Engineer: A phenylalanine on one of the target's strands sits among several of the starting binder's hydrophobic side chains. The target is UPF0102 protein ENN93_04495 from Caldimicrobium sp., and the binder is a 64-residue helical minibinder.

Target sequence: MVNEKRSLKGRLGEDIAKKYLEKQGYKIISQNFRTKTGEIDLIAEKKGTLVFVEVKAGCLGKDDFPLEDKVDYLKRKRLIEASRLFCAKEKKLMDRIREFRYDVLIVDLEKRSVVRHYESAFFAED

Starting design: GSRARRRFILQTMTVAGEKDPAKKRELARRVLEALEAQERRDPGFELSPALREFLERWARRAAQ

Analyst: That is target Phe100, touched by Ile9, Thr12 and Met13 of the binder's first helix and Leu51 of its third. All structures and binding effects here are computed, and none is measured.

Engineer: The first trial pairs Arg5Tyr with Lys19His. Arg5 hydrogen-bonds to the backbone of target Asp95 and Ile97, while Lys19, in a loop, contacts target Tyr73.

Analyst: The pair ranks far lower than the start, with no reliable bound structure. Losing arginine's backbone bonds may matter, but either edit could be responsible.

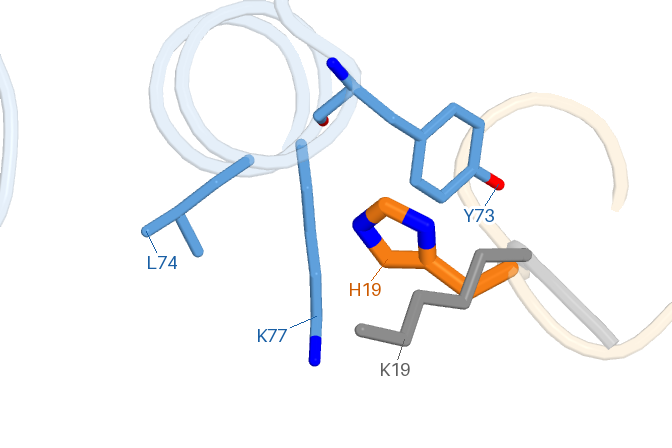
Lys19His is overlaid on the earlier pose near target Tyr73, with the old side chain gray, the new one orange and target residues blue. Only one of the repeated predictions is pictured each time, with dashes for its possible hydrogen bonds; the text follows the consensus of the predictions, so the two can differ.

Engineer: What about Arg6Trp? Arg6 lies against target Met94 and the similarly charged Lys91.

Analyst: It ranks worse. Tryptophan keeps both neighbors and adds target Ala88, but binder Met13 loses target Ser83. The bulky ring may nudge the helix out of place.

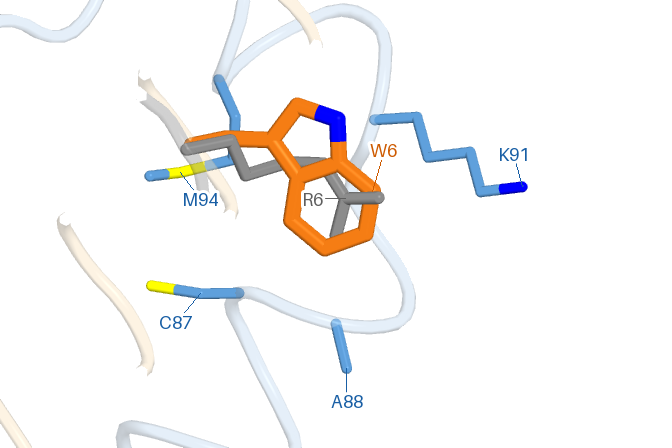
Arg6Trp is shown with target Ala88, Lys91 and Met94.

Engineer: And Phe54Tyr, in the third helix, where the ring rests on target Phe123?

Analyst: It ranks higher and becomes the running best. Tyrosine keeps that contact, the backbone of binder Ala16 gains a hydrogen bond to target Arg76, and binder Lys24 approaches the same positive residue. These contacts don't clearly explain the gain.

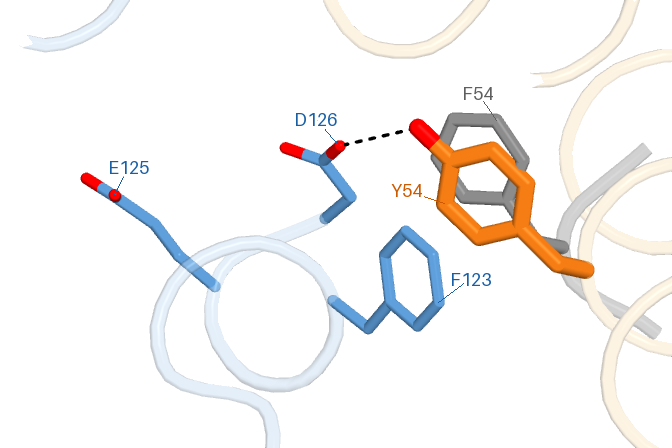
Phe54Tyr is shown with target Phe123 and Asp126.

Engineer: Next come Ala16Leu and Lys19Pro. Ala16 has only that backbone bond, and Lys19 now has no lasting target contact.

Analyst: The pair is predicted to be advantageous, and both carry forward. Leu16 reaches target Ile80, Tyr102, Phe122 and Phe123, while Pro19 rests on target Tyr73. Leucine plausibly fills a hydrophobic patch that alanine cannot reach, though the two edits share the credit.

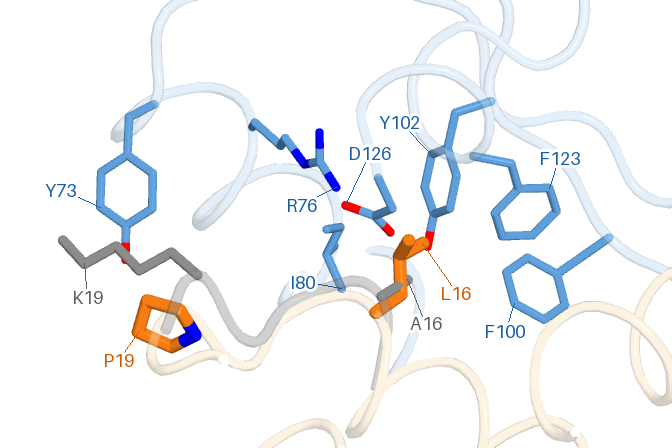
Ala16Leu and Lys19Pro are shown with target Tyr73, Ile80, Tyr102 and Phe123.

Engineer: How do Ala50Leu and Leu51His fare? Ala50 grazes target Glu99, and Leu51 contacts target Glu99, Phe100 and Phe123.

Analyst: They rank better and join the running best. Leu50 covers Glu99 and Phe123, His51 keeps the old contacts while hydrogen-bonding to Phe100's backbone, and binder Ser48 gains a bond to Glu99. Added burial and a polar partner for the strand may both help.

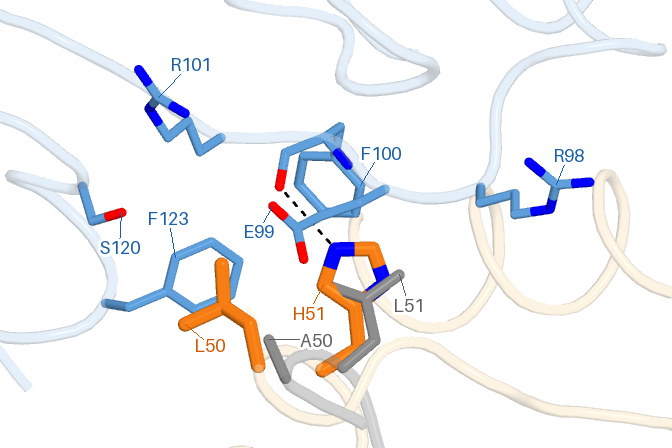
Ala50Leu and Leu51His are shown with target Glu99, Phe100 and Phe123.

Engineer: Now Ile9Asp with Met13Glu. Ile9 touches target Met94, Ile97 and Phe100, and Met13 touches target Phe52, Ser83, Arg84, Cys87 and Phe100.

Analyst: This is predicted to be severely damaging, and no dependable pose emerges. Burying two carboxylates against a largely nonpolar surface probably costs too much lost hydration.

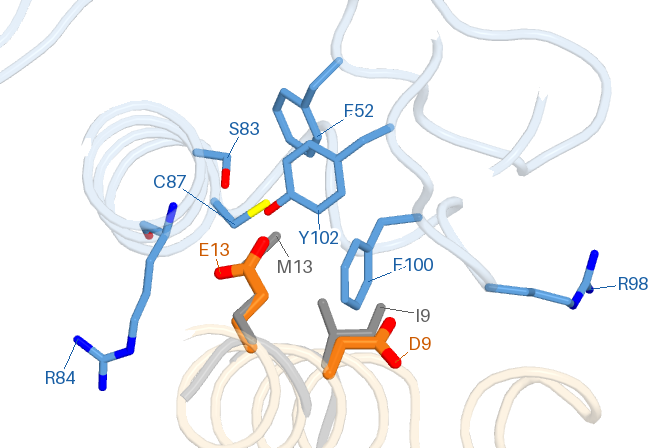
Ile9Asp and Met13Glu are overlaid on the earlier pose near target Phe52, Cys87 and Phe100.

Engineer: What of Arg6Asp with Leu16Val? Arg6 still meets target Lys91 and Met94, and Leu16 occupies its hydrophobic patch.

Analyst: The variant ranks far below the running best, and its placement is uncertain. Both replacements are shorter and less suited to helices, which could matter, but their effects can't be separated.

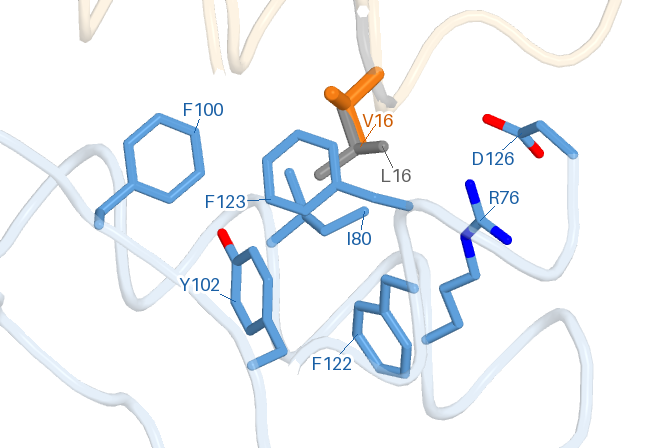
Leu16Val is overlaid on the earlier pose near target Ile80, Tyr102 and Phe123.

Engineer: Then Arg61Tyr, near the binder's end, where arginine just brushes target Asp126.

Analyst: It is computed to be unfavorable. Tyr61 finds no steady partner, binder Tyr54 and Trp58 lose Asp126, and binder Arg57 loses its bond to target Phe123's backbone. Arginine's charge may help hold this helix near the target's acidic tail.

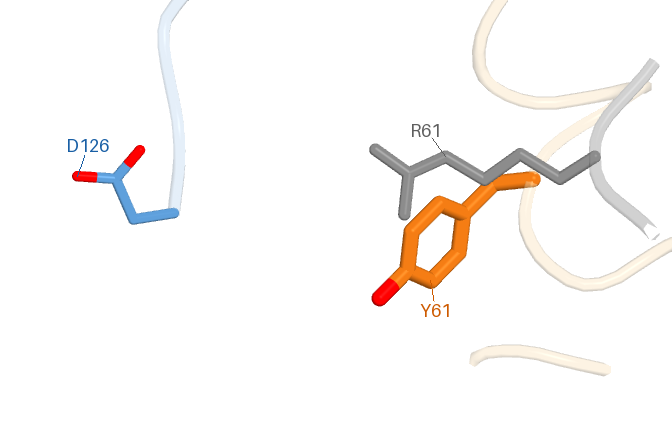
Arg61Tyr is shown with target Asp126.

Engineer: Consider Arg5Lys, Arg6Met and Ser48Gln together. Arg5 bonds to the target backbone at Asp95 and Ile97, Arg6 touches target Lys91 and Met94, and Ser48 bonds to target Glu99.

Analyst: The combination ranks far worse, without a credible docked structure. Lysine keeps the charge but lacks arginine's broad array of hydrogen-bond donors, one possible cause among three edits.

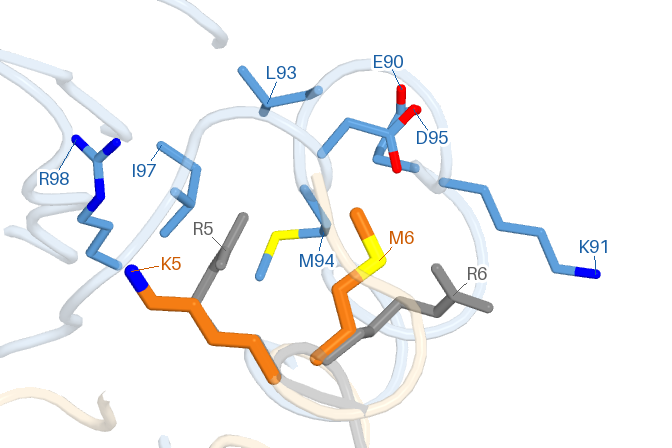
Arg5Lys and Arg6Met are overlaid on the earlier pose near target Met94, Asp95 and Ile97.

Engineer: And Ser48Pro, Leu50His and His51Ala? All three old residues contact target Glu99, Leu50 and His51 also cover target Phe123, and His51 bonds to target Phe100's backbone.

Analyst: These are computed to be highly unfavorable. Pro48 touches target Arg98 and Glu99, and His50 hydrogen-bonds to Glu99, but Ala51 retains only a nonpolar contact with Phe100. The new bonds apparently cannot offset losing the strand bond and both contacts with Phe123.

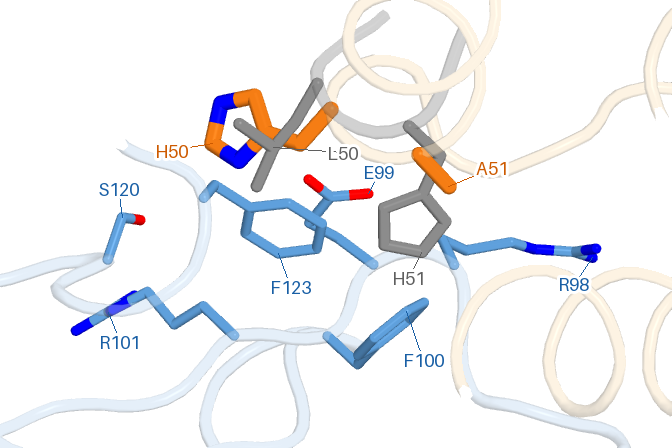
Leu50His and His51Ala are shown with target Glu99, Phe100 and Phe123.

Engineer: What about Leu10Tyr with Lys24Gln? Leu10 touches target Cys87. Lys24, in the second helix, sits near target Arg76 and forms a salt bridge with target Asp126.

Analyst: That pair ranks lower. Tyr10 trades Cys87 for contact and a hydrogen bond with target Arg84, Gln24 has no steady partner, and binder Tyr54 loses its bond to Asp126. Weaker attachment to the tail may contribute, even though binder Arg6 gains a salt bridge to target Asp95.

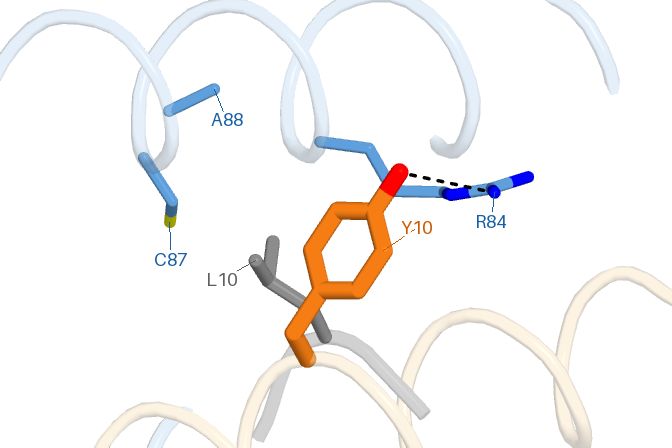
Leu10Tyr is shown with target Arg84, Cys87 and Ala88.

Engineer: Another trial combines Ile9Phe, Leu10Ile and Lys24Trp. Ile9 contacts target Met94, Ile97 and Phe100, Leu10 contacts target Cys87, and Lys24 has that salt bridge.

Analyst: It ranks much lower, with no trustworthy pose to inspect. Branching beside the backbone at position 10, or replacing the charge at 24 with bulk, could hurt, but no edit is isolated.

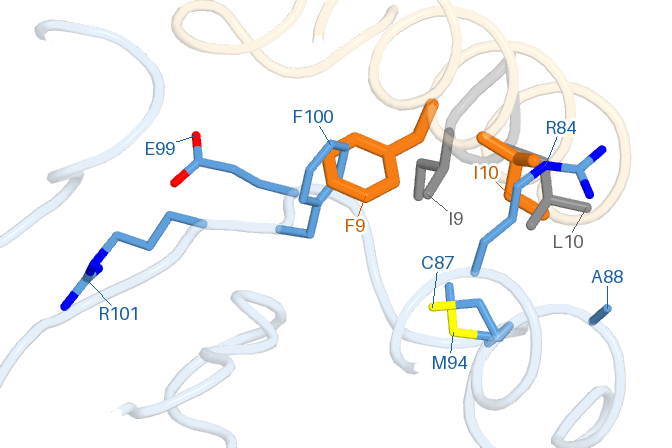
Ile9Phe and Leu10Ile are overlaid on the earlier pose near target Cys87, Met94 and Phe100.

Engineer: How about Met13Phe with Leu50Asn? Met13 lies between the target's Ser83-to-Cys87 helical turn and its Phe52 and Phe100, while Leu50 covers target Glu99 and Phe123.

Analyst: The prediction is that they are very damaging. Phe13 keeps methionine's partners and adds target Tyr102, but Asn50 only skims Glu99, and binder Pro19 leaves target Tyr73. The rigid ring may shift the helix, or the lost packing at 50 may dominate.

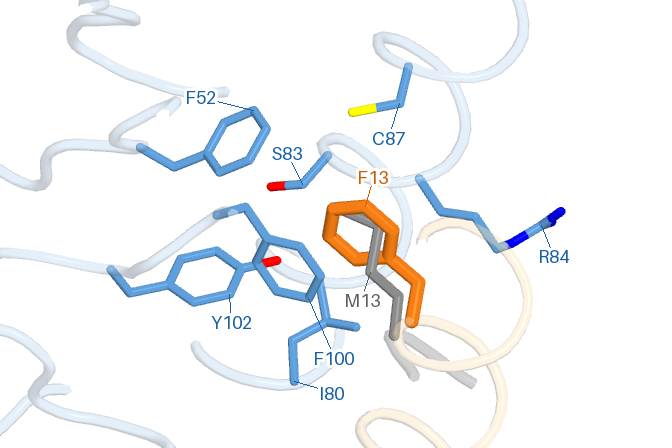
Met13Phe is shown with target Phe52, Cys87, Phe100 and Tyr102.

Engineer: And Leu16Gln alone? Leucine contacts target Ile80, Tyr102, Phe122 and Phe123.

Analyst: Glutamine ranks worse. It loses Phe122 and keeps the others, but its amide probably suits these hydrophobic neighbors poorly. This single edit supports a role for leucine itself.

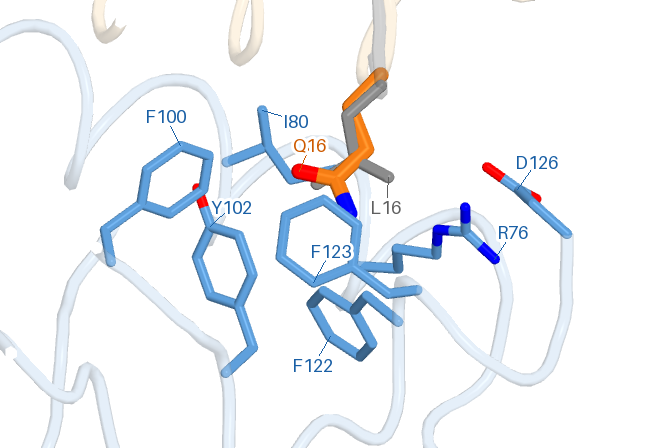
Leu16Gln is shown with target Ile80, Tyr102, Phe122 and Phe123.

Engineer: Next are Tyr54Ile and Arg61Ser. Tyr54 rests on target Phe123 and bonds to target Asp126, which Arg61 brushes.

Analyst: Together they are computed to be unfavorable. Ile54 keeps only Phe123, Ser61 has no lasting contact, and binder Leu16, His51 and Trp58 each lose a partner. Smaller side chains seem to loosen the fit around the target's tail.

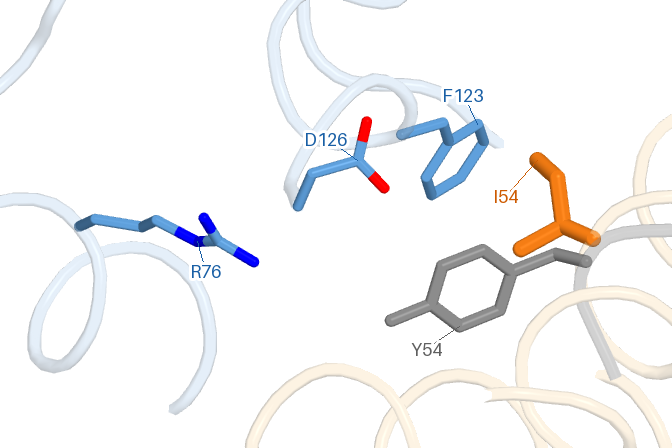
Tyr54Ile is shown with target Phe123 and Asp126.

Engineer: What happens with Ile9Phe, Leu10Phe and Ser48Ala? Ile9 touches target Met94, Ile97 and Phe100, Leu10 touches target Cys87, and Ser48 bonds to target Glu99.

Analyst: This set ranks higher and becomes the running best. Phe9 adds target Arg98 and Glu99, Phe10 spans target Arg84, Cys87 and Ala88, and Ala48 touches Glu99 without the bond. Binder Arg6 also swaps target Lys91 for a salt bridge to Asp95. Broader aromatic packing likely helps, although Phe9 also appears in a much lower-ranked variant, so its companions matter.

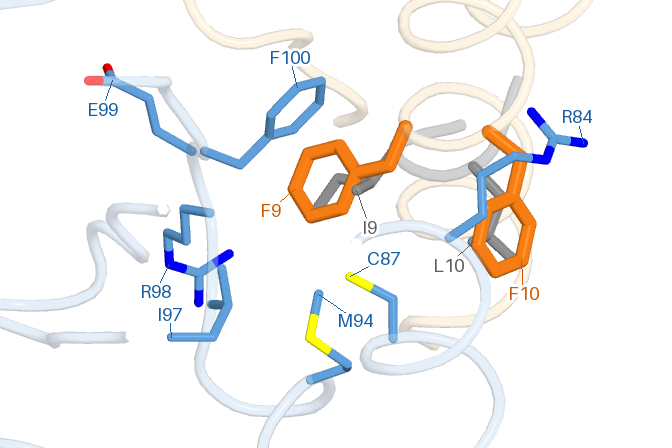
Ile9Phe and Leu10Phe are shown with target Arg84, Cys87, Met94 and Phe100.

Engineer: And Gly17Ala, Glu18Gln and Leu50Ile? Gly17 grazes target Tyr73 and Ile80, Glu18's backbone bonds to Tyr73, and Leu50 contacts target Glu99, Ser120 and Phe123.

Analyst: They rank far worse. Ala17 only grazes Tyr73, Gln18 and Ile50 make no steady contact, and binder Ser2, Phe9 and Thr12 each lose a partner. Replacing a helix-ending glycine or changing the branching at 50 might unseat the binder.

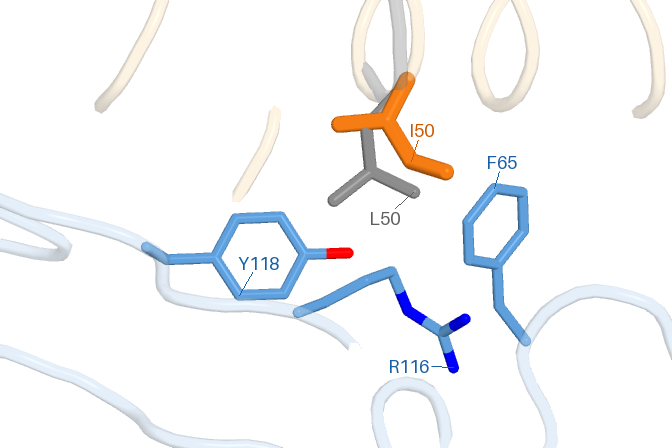
Leu50Ile is shown near target Phe65, Arg116 and Tyr118, with the old binder overlaid on the new pose.

Engineer: Which design is best overall?

Analyst: The one carrying Ile9Phe, Leu10Phe, Ala16Leu, Lys19Pro, Ser48Ala, Ala50Leu, Leu51His and Phe54Tyr. It ranks far above the start, and its interface is predicted with confidence.

Final design: GSRARRRFFFQTMTVLGEPDPAKKRELARRVLEALEAQERRDPGFELAPLHREYLERWARRAAQ

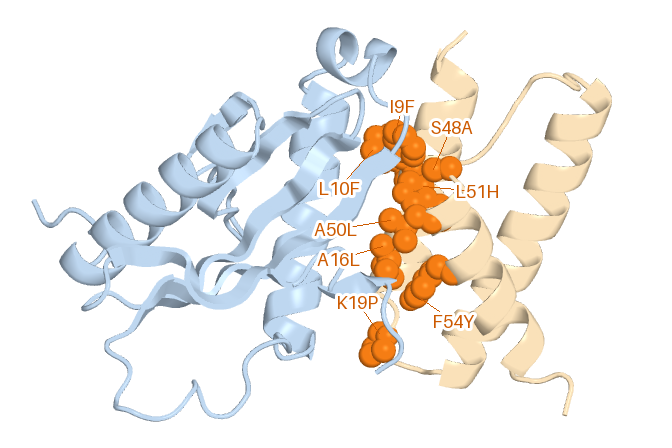
The final complex shows the target in pale blue, the binder in pale orange and changed side chains as orange spheres.

Engineer: So what does this target want from a binder?

Analyst: The predictions favor hydrophobic coverage around target Phe100 and Phe123. On the binder's first helix, that means phenylalanines at 9 and 10, flexible methionine at 13 and leucine at 16. On its third, it means leucine at 50, histidine at 51 to bond with the target's strand, and tyrosine at 54.

At the edges, they favor binder Arg5 against the target's loop backbone, Arg6 beside target Asp95, Pro19 on target Tyr73, and keeping binder Lys24 and Arg61. They disfavor acids at binder positions 9 and 13, polar or beta-branched replacements at 16 and 50, and tryptophan at 6. Many of these preferences come from combined edits, so the evidence for any one position is clearest for Arg6, Leu16, Tyr54 and Arg61.